# A nanobody against an ArsR/SmtB family regulator

The starting design is a nanobody (VHH) that lays all three CDR loops and part of its framework against a metalloregulator, an ArsR/SmtB family transcription factor from *Ostreibacterium oceani*. Every structure and every effect on binding described here is computed, and none is measured.

Target sequence: MNKIMNKMSQQFKALSDLSRLRIIAALCTYDELCACHLSELLGFANATITRHMALLIAADWVRRNKQGRWVYYRLNTDNPLVQALQPTLIQTFQSDATCQADTTRLAAIIVASAADQKLCKLSTH

Starting nanobody: QVQLQESGGGLVQAGGSLRLSCAASGSLNPKYVITWYRQAPGKQREWVATMLYNGRTYYASSVEGRFTLSRDNAKNTVYLQMNSLKPEDTAVYYCNLIQSVRSYWGQGTQVTVSS

Computed backbone of the complex, before any changes:
Amino acid sequence: MNKIMNKMSQQFKALSDLSRLRIIAALCTYDELCACHLSELLGFANATITRHMALLIAADWVRRNKQGRWVYYRLNTDNPLVQALQPTLIQTFQSDATCQADTTRLAAIIVASAADQKLCKLSTH
Amino acid sequence: QVQLQESGGGLVQAGGSLRLSCAASGSLNPKYVITWYRQAPGKQREWVATMLYNGRTYYASSVEGRFTLSRDNAKNTVYLQMNSLKPEDTAVYYCNLIQSVRSYWGQGTQVTVSS
Repeated sequence: MNKIMNKMSQQFKALSDLSRLRIIAALCTYDELCACHLSELLGFANATITRHMALLIAADWVRRNKQGRWVYYRLNTDNPLVQALQPTLIQTFQSDATCQADTTRLAAIIVASAADQKLCKLSTH
Repeated sequence: QVQLQESGGGLVQAGGSLRLSCAASGSLNPKYVITWYRQAPGKQREWVATMLYNGRTYYASSVEGRFTLSRDNAKNTVYLQMNSLKPEDTAVYYCNLIQSVRSYWGQGTQVTVSS
């Protein structure tokens, strides 16, 4: 079996989920996010978000970065498929009412978590 | 450390225009997001418009078609052009900057629209 085709299949399967599409849209909107931001946005437990992120990371859509107690996620723009598809995905997401609402909700979530100082630290304990 | 300076508020008659500025300085990440909020007396802070780092803009339905965001990357300044102003646009307007999961606020600028 062709390794290139198997990887490409994995990459598209990773996006075949509405929650993971909303996560990708959020990362197109904000450069970095924590699992706690995504958990609050989507209404899922942190463990569920971590499983979704693991799938996106394995498929080279997302990179994880640890800075002290904070774990951040961002799009893996070094990957050729991510780079090629991102403009089309962004164009689709910007016309979607849910993605617009998510943009506004994320701003509020980030503002509140910055005031609390504890939200993302607890998720990494 | 990020500092924000709003300017351009004032008193204007209904149907008039104002241009607000949000100038950012300090340790800036080029991928920051600017959001304008407004707060009228006795009301909750209301989202107005957002400019993403790639230049995409989003507007509240109450202001879409009348307000326009633009930016000057060399000055790290985002502008809110407010046209066809109505008395209900009267509020203190705040800019908020988000970068690297941190949030910063300006001091606000008063906009008053008389009938």

Residues are numbered sequentially along each chain, without an antibody numbering scheme. Those marked "target" belong to the regulator, and all others to the nanobody.

In CDR1, Lys31 forms a salt bridge with target Asp31, and Val33 touches target Tyr30. In CDR2, Leu52 rests on target Thr29, Tyr53 meets target Asp31, and Arg56 and Tyr58 reach target Gln94. In CDR3, Ile98 lies among target Tyr30, Ala107 and Ile110, while Val101 contacts target Leu33, His37 and Tyr72. Ser103 and framework Trp105 cover target Val111, and framework Trp47 meets target Thr104.

Each mutant is made from, and compared with, the best design so far, called the parent.

## CDR2 and the tip of CDR3

Asn54→Asp + Tyr58→Glu + Val101→Leu is predicted to destabilize the complex severely, and no reliable pose emerges. In the parent, Asn54 grazes target Ile90, and the Tyr58 ring lies on target Gln94 and Gln100. Replacing that ring with a charge may be costly, as may enlarging Val101, but the effects cannot be separated.

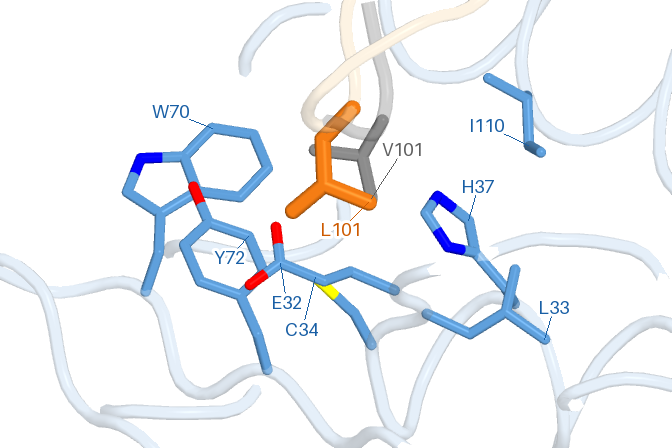
Val101→Leu, overlaid on the parent's pose near target Leu33, His37 and Tyr72, with the old side chain gray, the new one orange and target residues blue. Throughout, dashed lines are the polar contacts of just the one model drawn; the discussion ignores those that don't recur across predictions.

Val101→Ala alone leaves predicted affinity about the same, so the parent stays. Alanine keeps the contact with target Tyr72 but no longer reaches target Leu33 or His37, which suggests that those contacts contribute little.

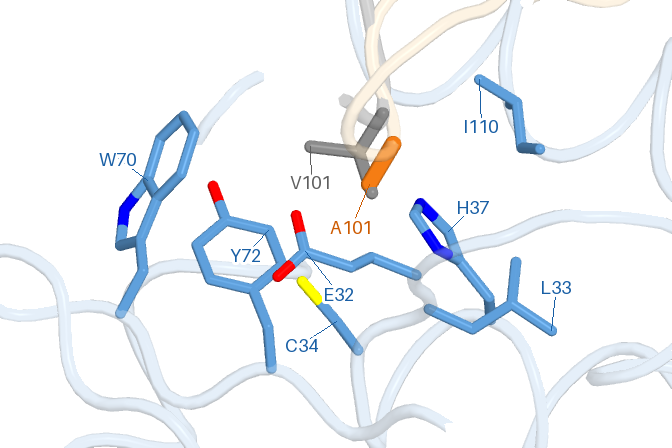
Val101→Ala beside target Leu33, His37 and Tyr72.

With Arg56→Thr + Ser103→Ile, predicted affinity falls. Threonine still hydrogen-bonds to target Gln94 but lacks arginine's packing against it. Ile103 contacts target Ile110 and Ala114 instead of Val111, which framework Tyr37 now touches, and Ile98 loses target Ala107. The larger side chain may be displacing CDR3, although either edit could be responsible.

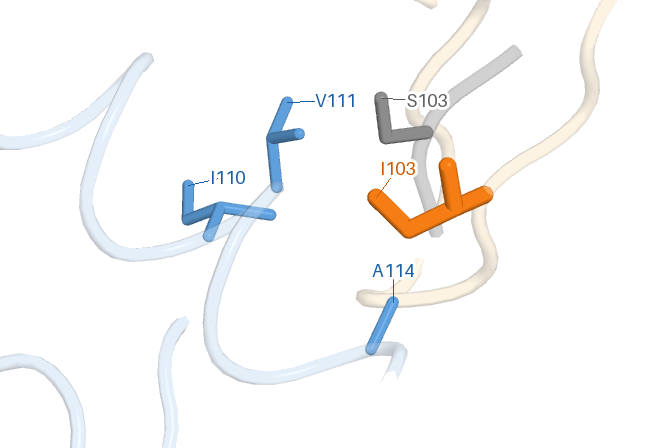
Ser103→Ile with target Ile110, Val111 and Ala114.

Asn54→Asp + Thr57→Lys + Val101→Ala is predicted to stabilize the complex, and this mutant becomes the parent. Asp54 only brushes target Ile90, position 57 has no persistent contact before or after, and Ala101 keeps target Tyr72. Nearby, Arg56 gains a hydrogen bond to the backbone of target Cys28. Since Val101→Ala was neutral alone, the gain probably involves the CDR2 edits, perhaps through the shape of the loop.

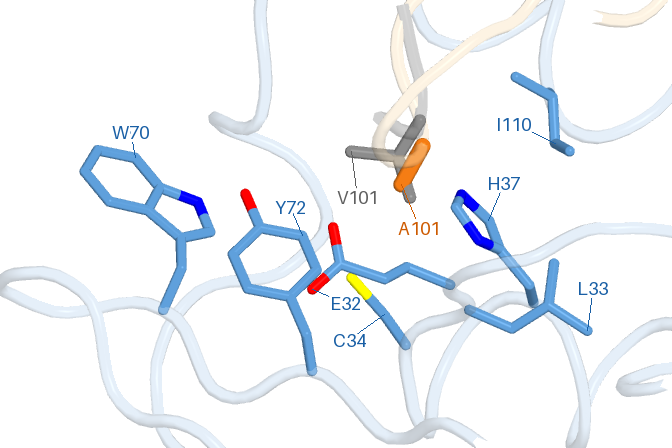
Val101→Ala in the triple mutant, near target Leu33, His37 and Tyr72.

Predicted affinity falls with Asp54→Val. Valine makes only a glancing contact, with target Gln94. Leu52 gains target Thr103, but Arg56 loses both its bond to target Cys28 and its packing on target Ile90. Aspartate suits turns better than β-branched valine does, so it may help to position its neighbors.

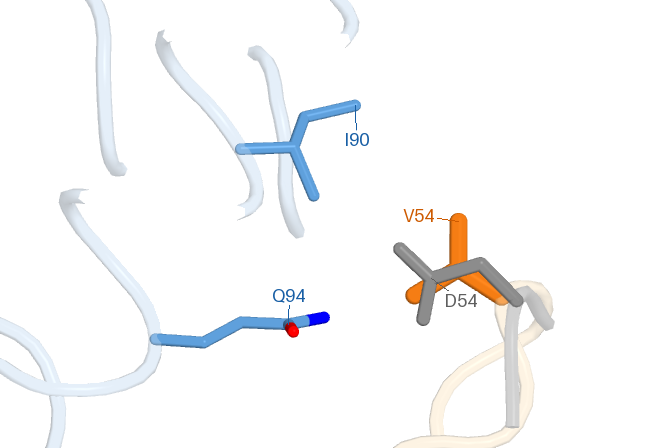
Asp54→Val near target Ile90 and Gln94.

## Contacts along the target helices

Asn96→Arg + Ile98→Tyr is predicted to destabilize the complex greatly, leaving no dependable pose. In the parent, Asn96 just reaches target Val111, and Ile98 fits between target Tyr30, Ala107 and Ile110. Both replacements are larger and may crowd this nonpolar patch.

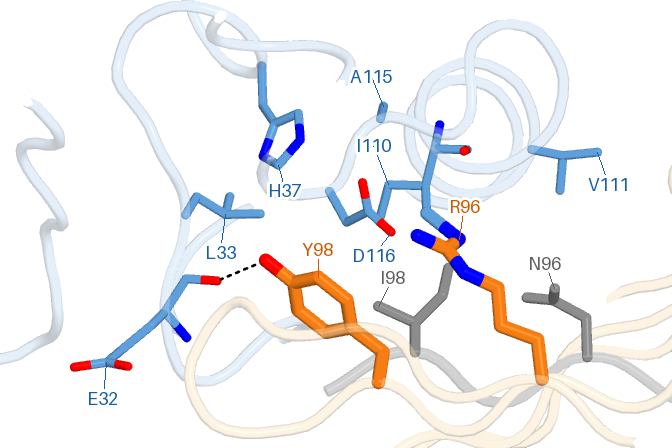
Asn96→Arg + Ile98→Tyr near target Leu33, Ile110 and Val111.

Arg56→Tyr makes little difference to predicted affinity and is not kept. Tyrosine gives up target Cys28 and Ile90, but packs against target Gln94 and hydrogen-bonds to its backbone. Asp54 also bonds to that glutamine, while Asn29 loses a hydrogen bond to target Asp31. The exchanges appear to balance, so a positive charge seems unnecessary at 56.

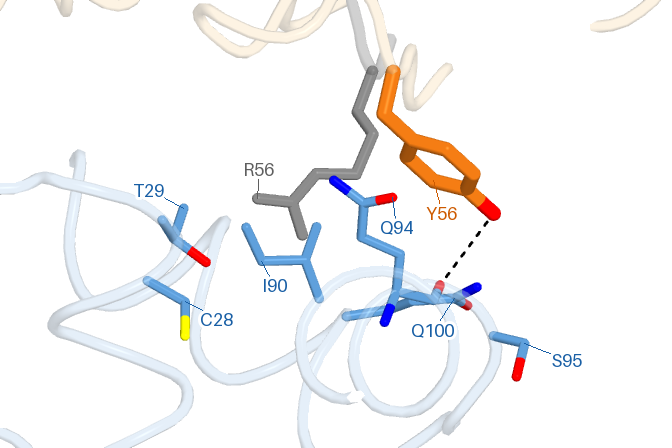
Arg56→Tyr among target Cys28, Ile90 and Gln94.

Ser103→Ile, now on its own, makes predicted affinity fall sharply, and the model cannot place the nanobody with confidence. Serine sits directly against target Val111, where there may be too little room for a bulky, branched side chain, however hydrophobic.

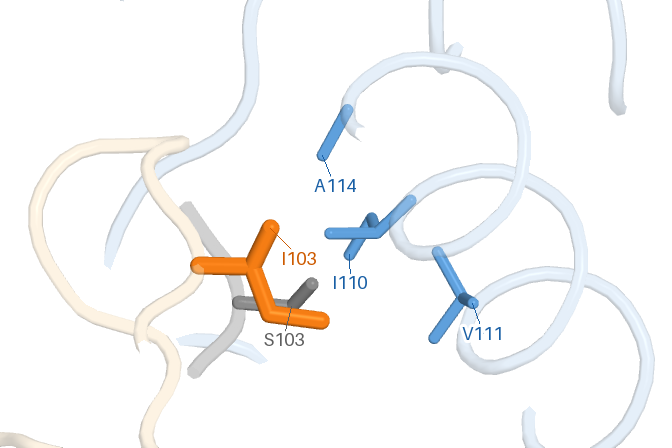
Ser103→Ile alone, beside target Ile110, Val111 and Ala114.

Ser103→Ala raises predicted affinity and is carried forward. Alanine keeps the contact with target Val111 while shedding a hydroxyl, which plausibly suits that nonpolar surface. Elsewhere, Arg56 gains a hydrogen bond to target Thr29 and the Ser100 backbone gains one to target Asp31, from which Lys31 draws away.

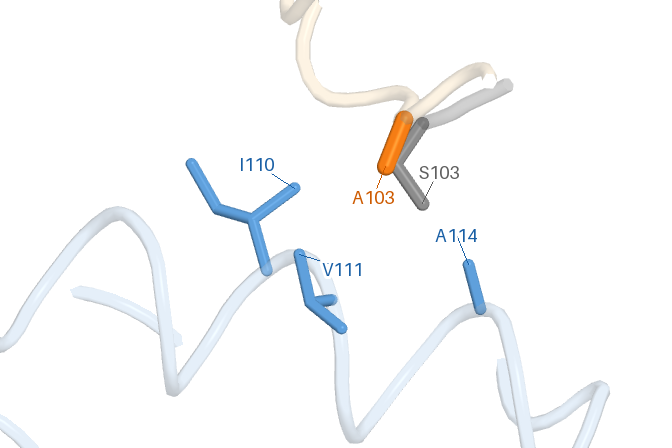
Ser103→Ala against target Ile110, Val111 and Ala114.

## Around the target's Tyr30–Asp31 loop

Lys31→Phe leaves predicted affinity essentially unchanged, and lysine stays. In this parent, Lys31 only skims target Asp31 and Gln86. Phenylalanine packs against the aspartate, but Arg56 loses its bond to target Thr29. The lysine's charge appears to matter little here.

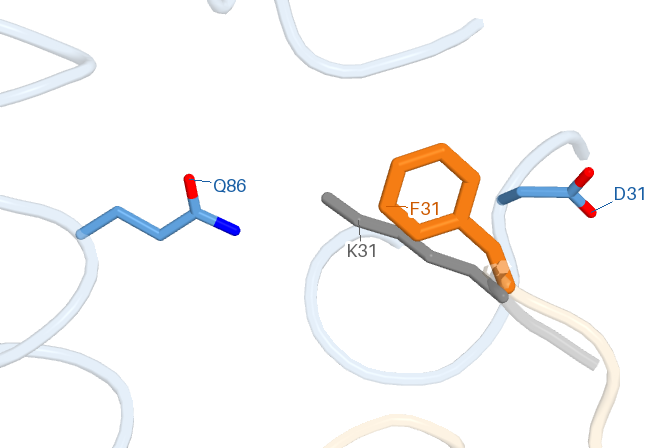
Lys31→Phe near target Asp31 and Gln86.

Ala101→Tyr + Arg102→Ile is predicted to destabilize the complex markedly. Tyr101 adds target Cys34 to the contact with target Tyr72, while Ile102, like the arginine, scarcely meets the target. Lys31 and Tyr58 gain some packing, but Asn29 and Ser100 lose their hydrogen bonds to target Asp31, and Arg56 its bond to target Thr29. A reshaped CDR3 tip may shift the nanobody away from these polar partners.

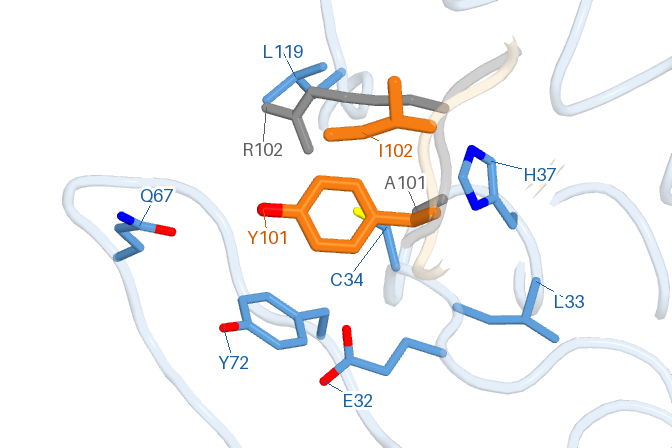
Ala101→Tyr + Arg102→Ile near target Cys34, His37 and Tyr72.

Predicted affinity also falls steeply with Leu28→Ile + Asn29→Gly + Ile98→Val. Position 28 has no lasting contact in either form. Glycine cannot make Asn29's side-chain bond to target Asp31, and the shorter Val98 keeps target Ile110 but loses target Tyr30 and Ala107. Ser100 and Ala103 also lose their contacts, despite new packing by Lys31 and Tyr37. Both polar and nonpolar losses may contribute.

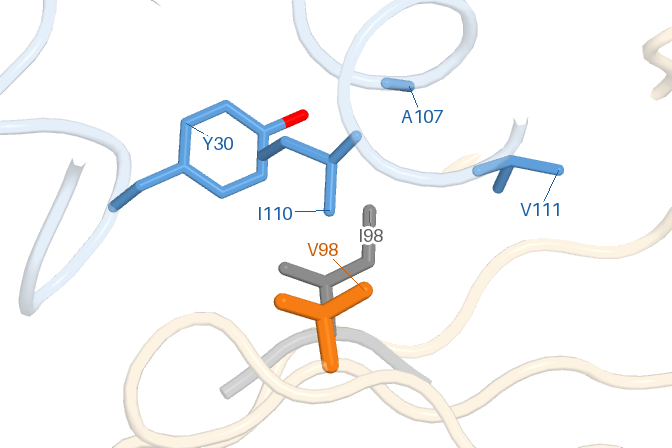
Ile98→Val among target Tyr30, Ala107 and Ile110.

Asp54→Gly causes a large fall in predicted affinity, which the loss of a faint contact with target Ile90 hardly explains. Arg56 lets go of target Thr29 and Ile90, and Ser100 of target Asp31, although Lys31 recovers its salt bridge. As with valine, the effect seems indirect, with glycine perhaps leaving CDR2 too flexible.

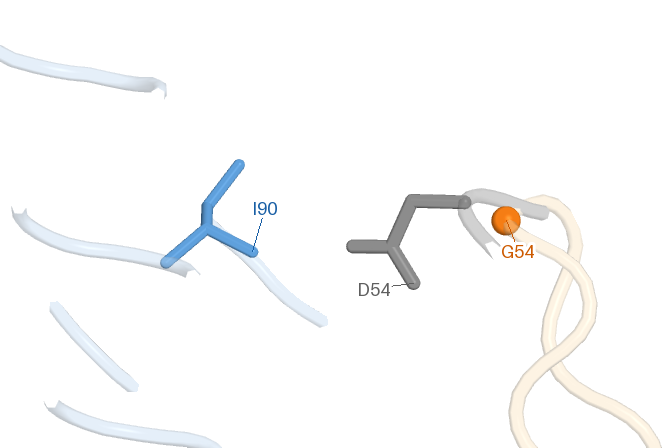
Asp54→Gly beside target Ile90.

Lys31→Pro + Tyr58→Asn + Ile98→Leu is predicted to be strongly destabilizing, with no credible pose. Proline constrains the CDR1 backbone, asparagine removes the ring lying on target Gln100 and Thr103, and leucine alters the branching that fits against target Tyr30, Ala107 and Ile110. Any of these could account for the result.

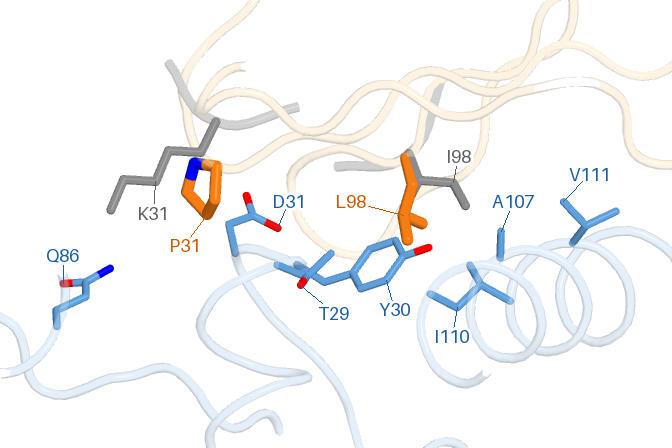
Ile98→Leu and Lys31→Pro, overlaid on the parent's pose near target Tyr30, Asp31, Ala107 and Ile110.

## The patch at target Val111

With Leu52→Ile + Ala103→Pro, predicted affinity rises, and the mutant becomes the parent. Ile52 rests on target Thr29 as leucine did. Pro103 keeps target Val111 and adds target Ala114, while Lys31 packs on target Asp31 again. Proline's compact ring may extend the nonpolar contact and stiffen CDR3, though neither edit is tested alone.

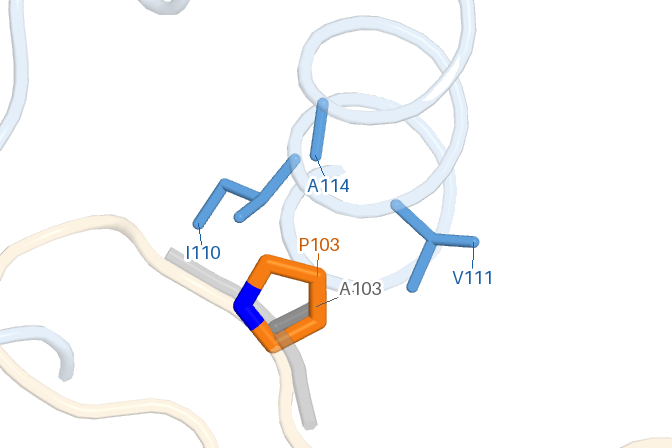
Ala103→Pro with target Ile110, Val111 and Ala114.

Pro103→Tyr is predicted to destabilize the complex drastically, and no well-defined pose remains. The large aromatic ring probably cannot fit where proline meets target Val111 and Ala114, in keeping with the isoleucine result.

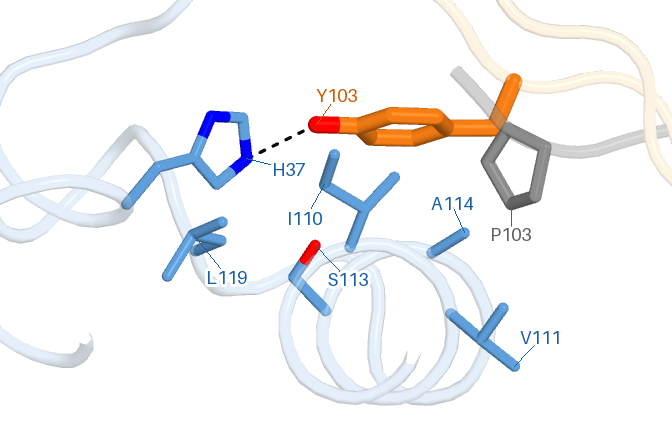
Pro103→Tyr near target Ile110, Val111 and Ala114.

## The whole interface

The best design is the Leu52→Ile + Ala103→Pro mutant. Relative to the start, it carries Leu52→Ile + Asn54→Asp + Thr57→Lys + Val101→Ala + Ser103→Pro. Its interface is modelled with confidence, and its predicted affinity is far higher.

Final nanobody: QVQLQESGGGLVQAGGSLRLSCAASGSLNPKYVITWYRQAPGKQREWVATMIYDGRKYYASSVEGRFTLSRDNAKNTVYLQMNSLKPEDTAVYYCNLIQSARPYWGQGTQVTVSS

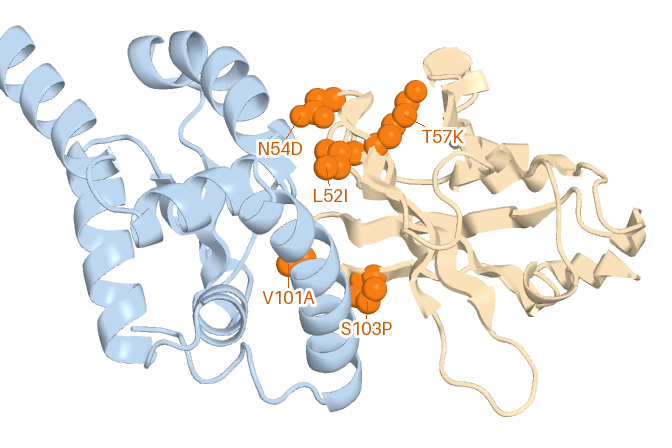
The final complex, with the target pale blue, the nanobody pale orange and side chains that differ from the start as orange spheres.

The predictions favor a close nonpolar fit along the target helix bearing Ala107, Ile110, Val111 and Ala114, with framework Trp105 on target Val111 and Trp47 nearby on target Thr104. Position 103 does best with a compact side chain, alanine or proline, and poorly with isoleucine or tyrosine. Alanine suffices at 101, against target Tyr72. Ile98 and Tyr58 are worth keeping, since every mutant that replaces either ranks far lower, although always with other edits present.

Around target Cys28 to Asp31, the predictions favor packing from Val33, Ile52 and Tyr53, with hydrogen bonds from Asn29, Tyr53 and Arg56. Position 56 also accepts tyrosine, and position 31 accepts phenylalanine, whereas a Lys31 salt bridge is no guarantee of higher predicted affinity. Aspartate is preferred at 54 despite hardly touching the target. The edits to avoid are valine or glycine at that position, bulk against target Val111, and combinations that enlarge the tip of CDR3.